Target, a bacterial DUF779 domain-containing protein: MVETLSILKPGPIEEFPDLVYVLKHPGTGRYGCFCHDGVHGLACFSTEGGAFRFSEWIDLSGMQSLEMSFDEAREVAKGRPMPVVALMLLDSIREPKVHFVR

Starting antibody Fv, numbered sequentially along each chain: VH: QVQLVESGGGVVRPGRSLRLSCAASGFTFSVGPSNWVRQAPGKGLEWVAYIKSDGSKKYYRDSVKGRFTISRDDSKNTLYLQMNSLRTEDTAVYYCARKQFKGITFDIRGPYEEVWGLGTTVTVSS VL: DIVMTQSPLSLSVTPGEPASISCRSSQSLYRDVLGYMLDWYLQKPGHSPQLLIYLDSMRASGVPDRFSGSGSGTEYTLKISRVEAEDVGVYYCMQTYQFPFTFGQGTKLEIK

Computed backbone of the complex, before any changes:
């Protein structure tokens, strides 16, 4: 029996850092999410300062930053209800890096 | 669709007080900070005051600080500007403006819009 | 206070032609993650202002793609690729980098 292997060239693989910061409201347990170009994603950041600046600008009151691994953040994103379909790195909100989880 | 309607403008003498109201109608899941912006006759726009959506921070331009107070009453979905010790240079059309976010749930922020009222006129003259 | 200076203060454009409006800030408006904290507004005759562009280049909801913003350092530009009759009015830039928020003087756009 001949096995057929599909060799996939990686397309542009957007690198995420090993550790990210997400925003979580301690009172409601809800996470900060962002919609960009029709894509809804869990907001994440390389730095706590970046998460803070975003939350102040977008007026997400009462949010705390949580550091977690990329894999943990991906699982959080997968656990969000629709329409959240991605993890979204917002180190530049004009050009977010998107990792789809659905 | 959110609509904003200002009221409370009028003609008053210097030293008097007025309270402007900005009532919001319509529904949105996501409400952002509010501003008062004024425009003197034939002049450009001038920012006056800002309040965070939760009321926790307020900022004012220097020329009104100590005389004007921005506030909000969430039960009435209304923004206020209390204007005391009015001066002739406070004569303007006063607009309220509010950021709101297109979102499907409370946790999502997206591209947002800024809704402006129609303005209310304040004339301070002797 | 951050001073915002617009140029030109007035311009007259043939319909279908491009227009360009400049805004200069007295200091950088850059903030990491957010970029340049500069908004553009249009006030049509007899109307309230409306937001066109936020964070120097992001179009507000419902704004046609013929409007674009760009900038770096202290220089910011609003471009209209093809001016239409409905674009007449006064254009303002405003910085949101720090309080107090400050507007430019306005640029009146008219149709020839």
């Amino acid at each position: 029996m001949v096995e057929t292997l599909s060799i996939l060239k990686p397309g542009p693989i957007e690198e995420f850092p090993d550790l990210v910061y997400v925003l979580k409201h301690p009172g409601t347990g809800r996470y900060g999410c962002f919609c960009h170009d029709g894509v809804h994603g869990l907001a994440c950041f390389s730095t706590e300062g970046g998460a803070f600046r975003f939350s102040e600008w977008i007026d997400l009151s009462g949010m705390q930053s949580l550091e977690m691994s990329f894999d943990e953040a991906r699982e959080v994103a997968k656990g969000r209800p629709m329409p959240v379909v991605a993890l979204m790195l917002l180190d530049s909100i004009r050009e977010p890096k998107v990792h789809f989880v659905r | 669709q959110v609509q904003l309607v200002e009221s409370g403008g009028g003609v008053v003498r210097p030293g008097r007080s007025l309270r402007l109201s900005c009532a919001a109608s319509g529904f949105t899941f996501s409400v952002g900070p509010s501003n008062w912006v004024r425009q003197a006759p034939g002049k450009g726009l001038e920012w006056v005051a800002y309040i965070k959506s939760d009321g926790s921070k307020k900022y004012y331009r220097d020329s009104v600080k100590g005389r004007f107070t921005i506030s909000r009453d969430d039960s009435k979905n209304t923004l206020y500007l209390q204007m005391n010790s009015l001066r002739t240079e406070d004569t303007a059309v006063y607009y309220c403006a509010r950021k709101q976010f297109k979102g499907i749930t409370f946790d999502i922020r997206g591209p947002y819009e800024e809704v402006w009222g129609l303005g209310t006129t304040v004339t301070v003259s002797s | 206070d951050i001073v915002m200076t617009q140029s030109p203060l007035s311009l007259s454009v043939t319909p279908g032609e491009p227009a360009s409006i400049s805004c200069r800030s007295s200091q950088s408006l850059y903030r990491d993650v957010l970029g340049y904290m500069l908004d553009w507004y249009l006030q049509k005759p007899g109307h309230s202002p409306q937001l066109l562009i936020y964070l120097d280049s992001m179009r507000a909801s419902g704004v046609p793609d013929r409007f674009s913003g760009s900038g770096s350092g202290t220089e910011y530009t609003l471009k209209i690729s093809r001016v239409e009759a409905e674009d007449v009015g006064v254009y303002y830039c405003m910085q949101t980098y720090q309080f107090p928020f400050t507007f430019g003087q306005g640029t009146k756009l008219e149709i020839k």

All structures and binding outcomes described here were computed by structure prediction, not measured.

The first step made the replacements VH S53Y and VH R109Y in the starting design, the initial template. VH S53 had hydrogen-bonded to target D59. VH R109 had paired backbones with target C33 and C35, lain against I58 and L60, and bonded to the D59 backbone. The pair left the predicted hold on the target about as it was, so the template was kept. VH Y53 rested on target D59 and S61, and VH Y109 on C33 and H40, without the backbone pairing. New packing may have offset the lost hydrogen bonds.

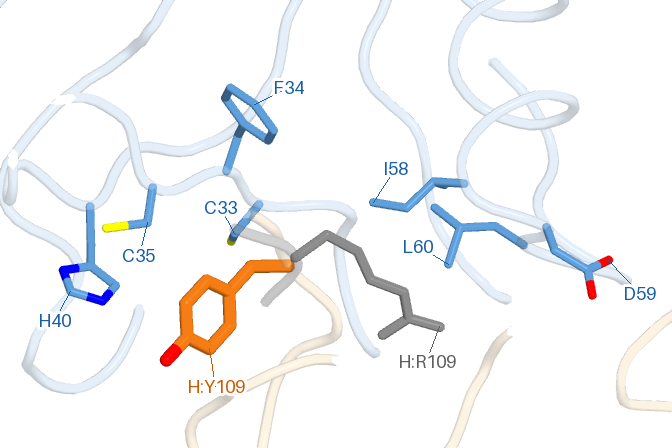
VH R109Y near target C33, C35 and H40, with the old side chain gray, the new one orange and target residues blue. Here and below, any dashes link polar atoms that lie close in one sampled model; a bond that most other predictions lack is treated as absent in the text.

Next came VH G32R, at a glycine that grazed target D59, and VL L34Q, at a leucine lying against target W57. The prediction marked this as probably a far worse binder. VL Q34 still met W57 and bonded to the target R53 backbone, but VH R32 found no steady partner, and three other VH contacts with D59 disappeared. Either crowding near D59 or a polar group beside the tryptophan could have been responsible.

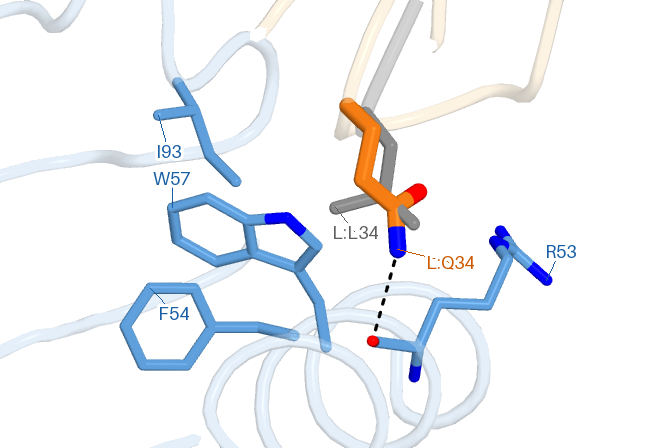
VL L34Q with target R53, F54, W57 and I93.

VH D107Y, VL R31N and VL V33N were tried together. VH D107 had formed a salt bridge with target R30 and paired backbones with C33. VL R31 had leaned on target R53, while VL V33 had touched G50 and D91 and paired backbones with I93. This variant's predicted binding was far weaker than the template's. It could not be placed reliably on the target, so no contacts were available to explain the loss.

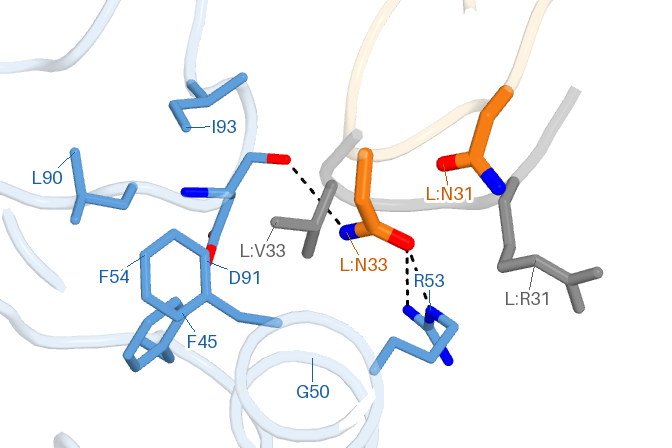
VL V33N and VL R31N with target G50, R53, D91 and I93.

VH F106G removed a CDR-H3 ring that had no lasting contact with the target. With it in place, predicted binding was stronger, and the variant became the template. The glycine only brushed target R30; VH K57 gained a salt bridge to target E56, and VH R109 lost its bond to the D59 backbone. Shedding an idle bulky group, or gaining backbone freedom, may have let the loop settle more easily.

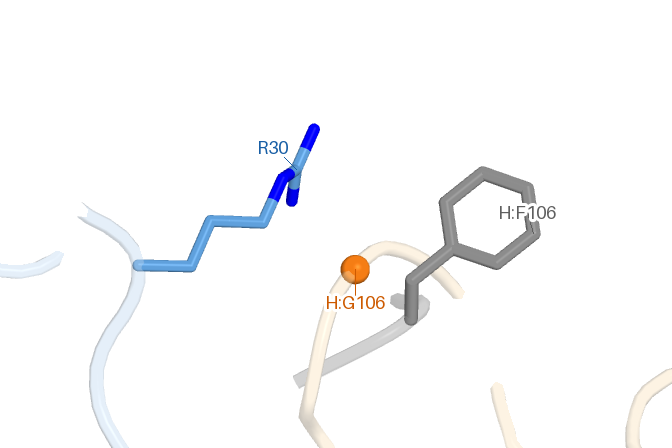
VH F106G beside target R30.

VH K99R exchanged one positive side chain for another where the lysine had no steady target partner. The replacement left the modelled hold essentially unchanged and was not kept. The arginine just reached target W57, and small gains at target R30 and C33 came with a lost hydrogen bond to R94, perhaps cancelling out.

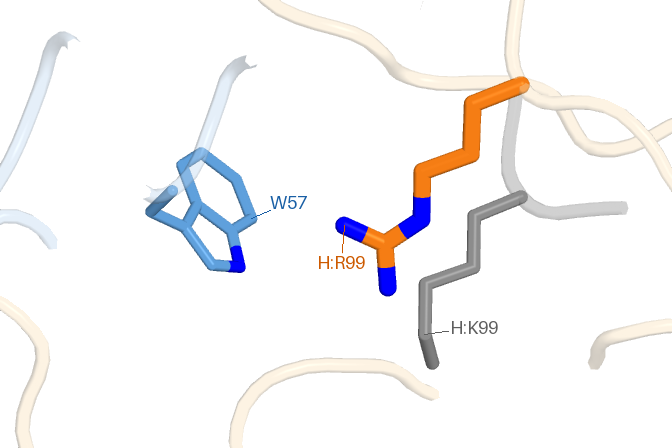
VH K99R beside target W57.

The following step combined VH K52R, VH S53Y and VL D32E. The two VH residues had held target D59 by a salt bridge and hydrogen bonds, and VL D32 had bridged to target R53. The computed verdict was a probably worse binder. VL E32 kept its bridge, but VH R52 turned to target E56 and S61, and VH Y53 to S61. Leaving D59 was a plausible cost, since the same tyrosine had retained that contact in the neutral first step.

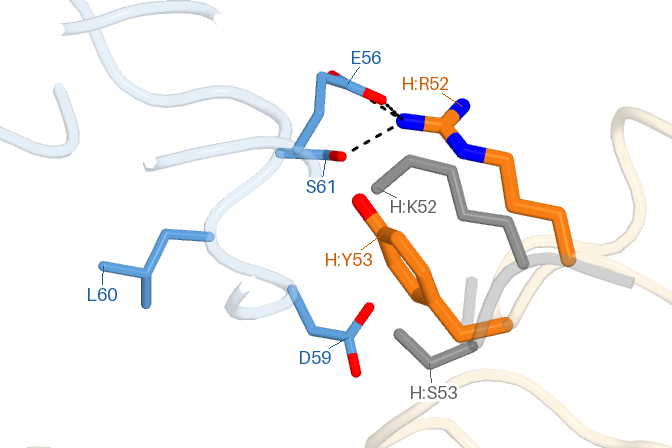
VH S53Y and VH K52R with target E56, D59, L60 and S61.

VH D54G, VL L55F and VL D56G followed. VH D54 had hydrogen-bonded to target S61, VL L55 had covered target W57 and I93 with a backbone bond to R94, and VL D56 had formed a salt bridge with R94. Binding of this variant was predicted to be far weaker than the template's. VL F55 preserved the hydrophobic packing but not the backbone bond, and neither glycine held the target. Losing several polar links at once probably mattered.

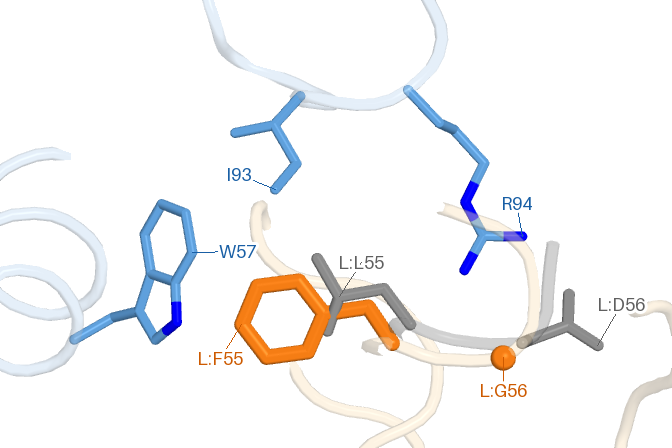
VL L55F and VL D56G with target W57, I93 and R94.

VH D54R, VL L55I and VL S57A revisited the contacts with target S61, W57, I93 and R94, the last of which VL S57 only skimmed. With these in place, computed binding was weaker than for the template. VH R54 lost the bond to S61, VL I55 kept only W57, and VL A57 remained marginal. The lost hydrogen bonds and the reduced reach of a β-branched side chain were both possible causes.

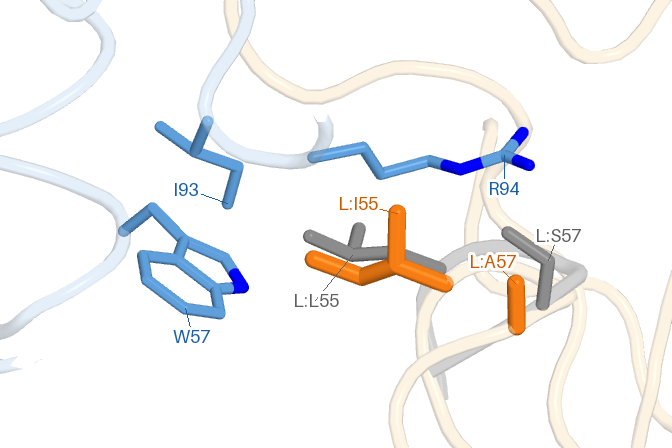
VL L55I and VL S57A with target W57, I93 and R94.

VH G110S was paired with VL V33Y. The glycine had scarcely reached target C35, whereas the valine had nestled among target F45, G50 and D91 and paired backbones with I93. The pair left the predicted hold much looser. VH S110 gained packing on target F34 and I58, but VL Y33 moved toward T47, G49 and R53 and gave up the I93 bond, while VL D32 lost its bridge to R53. The ring was probably too large for the valine's niche.

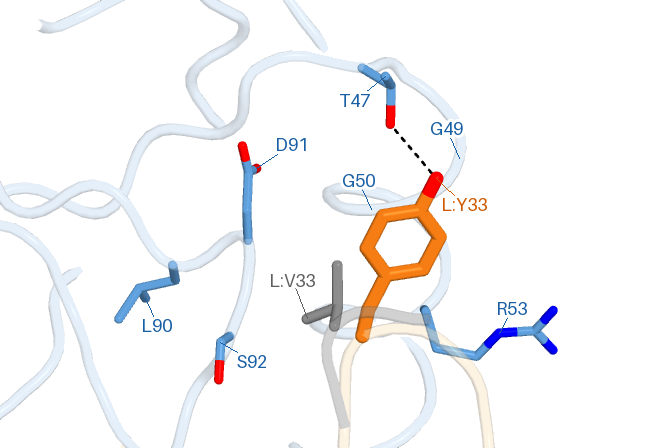
VL V33Y with target T47, G49, G50 and R53.

VL R31S, VL V33A and VL Y36S shortened three CDR-L1 side chains, which had respectively leaned on target R53, filled that niche and grazed target R94. The model rated the result as probably a worse binder. VL A33 kept the I93 bond but no longer reached D91. VL S31 bonded to R53 and VL S36 stayed peripheral, while the salt bridges from VL D32 and VL D56 both vanished. The smaller residues may have supported the loop less well.

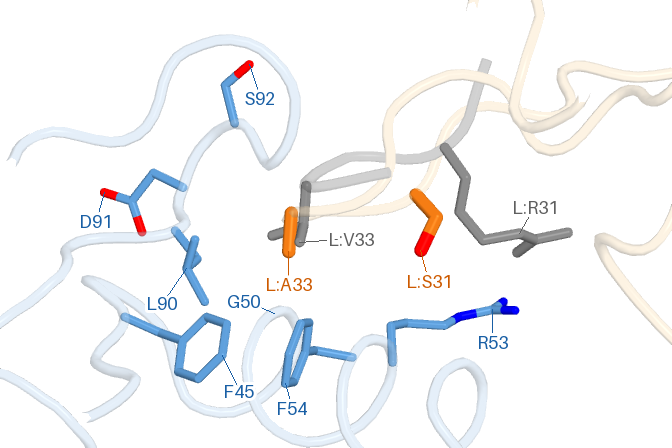
VL V33A and VL R31S with target F45, G50, R53 and D91.

VL L34I and VL D56E altered a leucine that lay on target W57, with a backbone bond to R94, and the aspartate bridging to R94. This variant's predicted binding was on par with the template's, and it was not carried forward. VL I34 kept the packing without the backbone bond, and VL E56 kept the bridge. Preserving hydrophobicity and charge apparently sufficed.

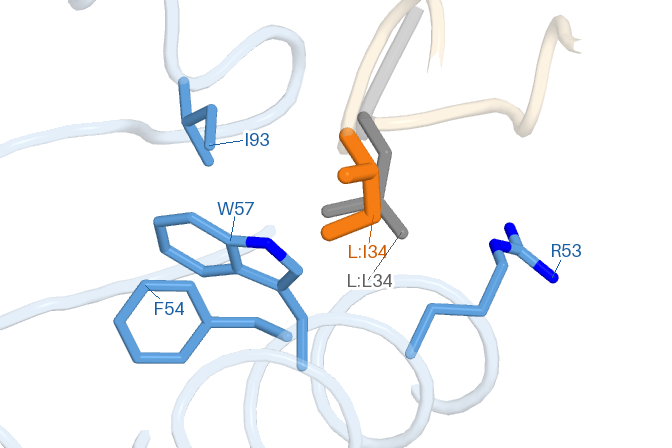
VL L34I with target R53, F54, W57 and I93.

VH F101L replaced a ring that sat against target W57 and I58. With leucine there, modelled binding was about the same, and the template kept its phenylalanine. VH L101 hardly reached target L60, but VH G106 and VH I108 gained backbone hydrogen bonds to target R30 and Y31, which may have compensated for the lost packing.

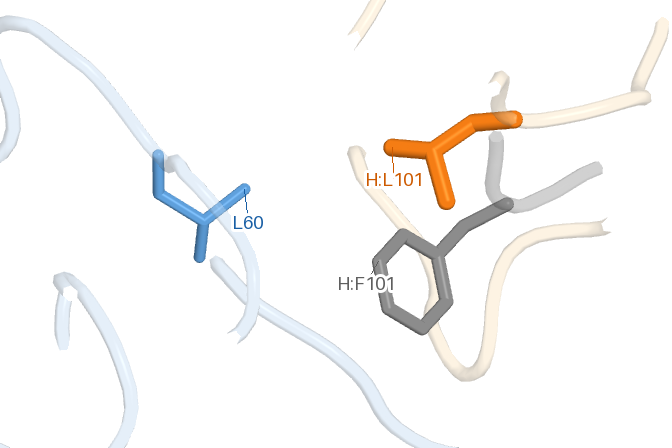
VH F101L near target L60, with the old binder laid onto the new pose.

VH G110L and VH P111E changed adjacent CDR-H3 residues, the glycine just touching target C35 and the proline lacking any stable contact. They left the predicted hold tighter, and both entered the template. The pose shifted. VH L110 settled against target G32, C33 and F54 and paired backbones with C33, while VH E111 lay along F34 and C35 and bonded to the C35 backbone. Together they probably fitted the loop more closely to this target strand, though their shares could not be separated.

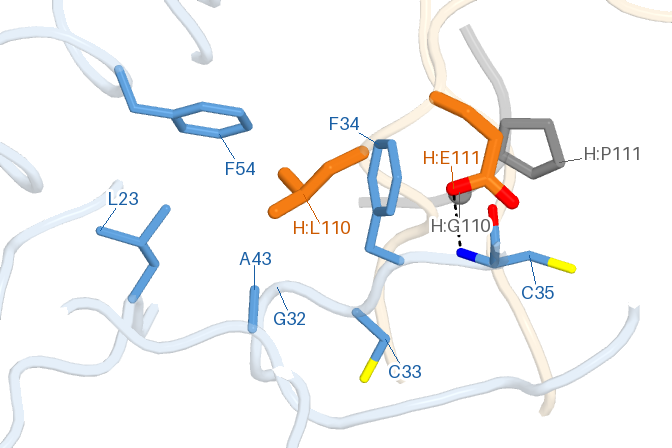
VH G110L and VH P111E with target G32, C33, F34, C35 and F54, the old binder laid onto the new pose.

VL R31Q neutralized the arginine that rested against target R53. It was predicted to be a probably neutral change and was not retained. The glutamine made only glancing contact with R53. Either that packing contributed little, or its loss was balanced by relief of repulsion between two positive charges.

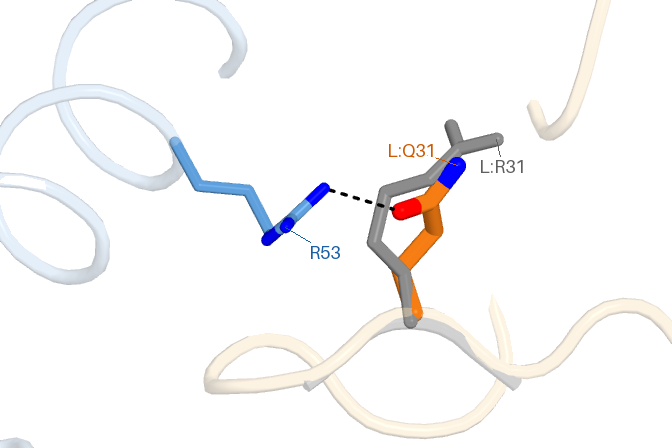
VL R31Q beside target R53.

VH R109Y then returned alone, in a template where the arginine merely brushed target C33. This variant's computed binding was weaker than the template's. The tyrosine again met target C33 and H40, and VH D107 lost its packing on target Y31. The ring may have disturbed the repositioned loop; its earlier neutral showing had involved a different pose and a second replacement.

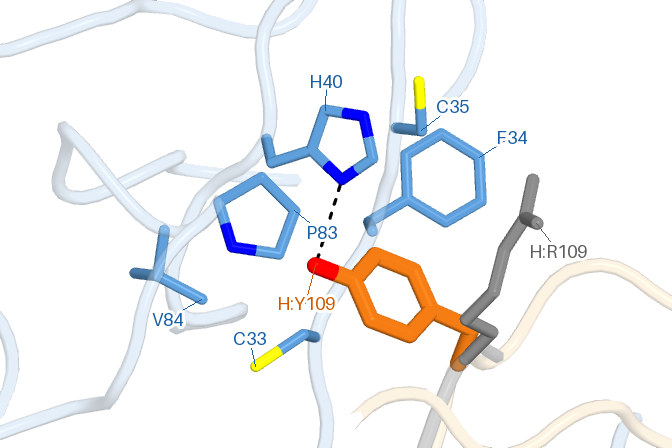
VH R109Y with target C33, H40, P83 and V84.

VH K99R, VH G103L and VH T105S came together. VH K99 now bonded to the target W57 backbone, VH G103 had no steady partner, and VH T105 touched target P81 and bonded to the M82 backbone. With all three in place, predicted binding was stronger, and they were carried forward. VH R99 reached the backbones of both W57 and I58, VH L103 lay against target R30, and VH S105 kept the threonine's contacts. VH F29 also gained target H25. The extra packing and hydrogen bond probably helped, but no replacement was isolated on this template.

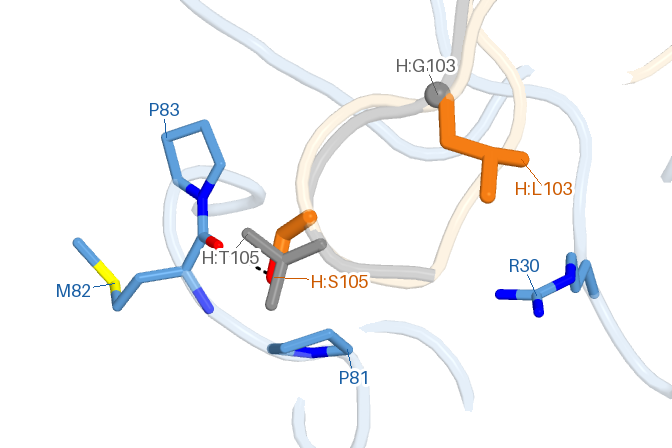
VH T105S and VH G103L with target R30, P81, M82 and P83.

VH E111R and VL D32K reversed two charges, at the glutamate lying along target F34 and C35 and the aspartate bridging to target R53. The reversals left the modelled hold looser. VH R111 had no lasting contact, and VL K32 put a positive charge next to R53. Both the lost strand contact and the repulsion were likely costs.

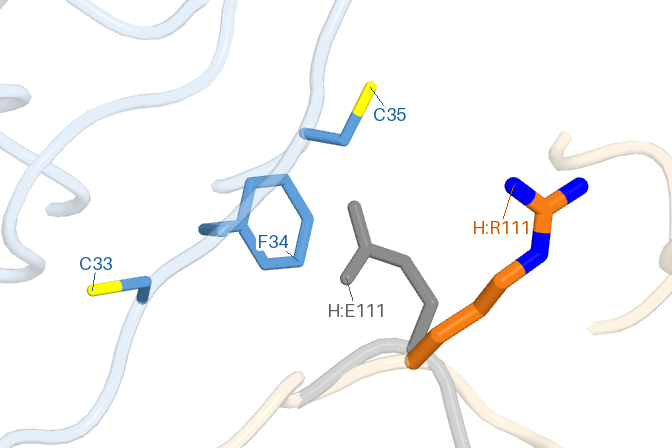
VH E111R with target C33, F34 and C35.

VH E111I, VL R31E and VL L55I changed residues that had touched target F34 and C35, R53, and W57 and I93, respectively. The prediction pointed to a far worse binder. Both isoleucines kept the packing, and VL E31 even gained a salt bridge to R53. However, the bond to the C35 backbone was gone, VH F29 left target H25 and T28, and VH Y112 left I58. The glutamate may have helped position the VH loops, although the contacts did not fully explain so large a drop.

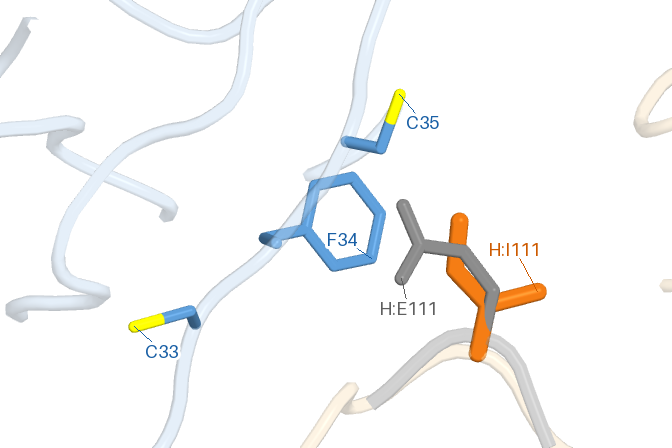
VH E111I with target C33, F34 and C35.

The best design carried VH K99R, G103L, T105S, F106G, G110L and P111E, all in CDR-H3. It had a confidently modelled interface and was predicted to bind far better than the starting design.

Final sequence: VH: QVQLVESGGGVVRPGRSLRLSCAASGFTFSVGPSNWVRQAPGKGLEWVAYIKSDGSKKYYRDSVKGRFTISRDDSKNTLYLQMNSLRTEDTAVYYCARRQFKLISGDIRLEYEEVWGLGTTVTVSS VL: DIVMTQSPLSLSVTPGEPASISCRSSQSLYRDVLGYMLDWYLQKPGHSPQLLIYLDSMRASGVPDRFSGSGSGTEYTLKISRVEAEDVGVYYCMQTYQFPFTFGQGTKLEIK

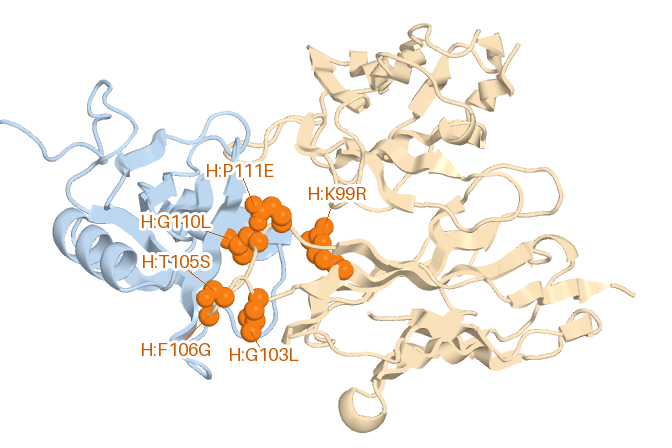
The whole final complex, with the target pale blue, the binder pale orange and side chains that differ from the start as orange spheres.

Overall, the predictions favored a CDR-H3 that ran along the target strand from R30 to C35, with hydrophobic VH I108 and VH L110 supplying both packing and backbone pairing. They favored it with glutamate at VH 111 bonding to the target C35 backbone, glycine at VH 106, leucine at VH 103 against target R30, and arginine at VH 99 reaching the target W57 and I58 backbones. Of these replacements, only the glycine improved predicted binding when tested alone.

Elsewhere, the predictions favored keeping what was present: a compact valine at VL 33, aliphatic residues at VL 34 and VL 55 around target W57, acids at VL 32 and VL 56 facing target R53 and R94, and VH K52 and VH S53 on target D59. They disfavored tyrosine at VH 109 in the shifted pose, along with combinations that resized VL 33, put isoleucine at VL 55, or removed the negative charge from VL 32, VL 56, VH 54 or VH 111.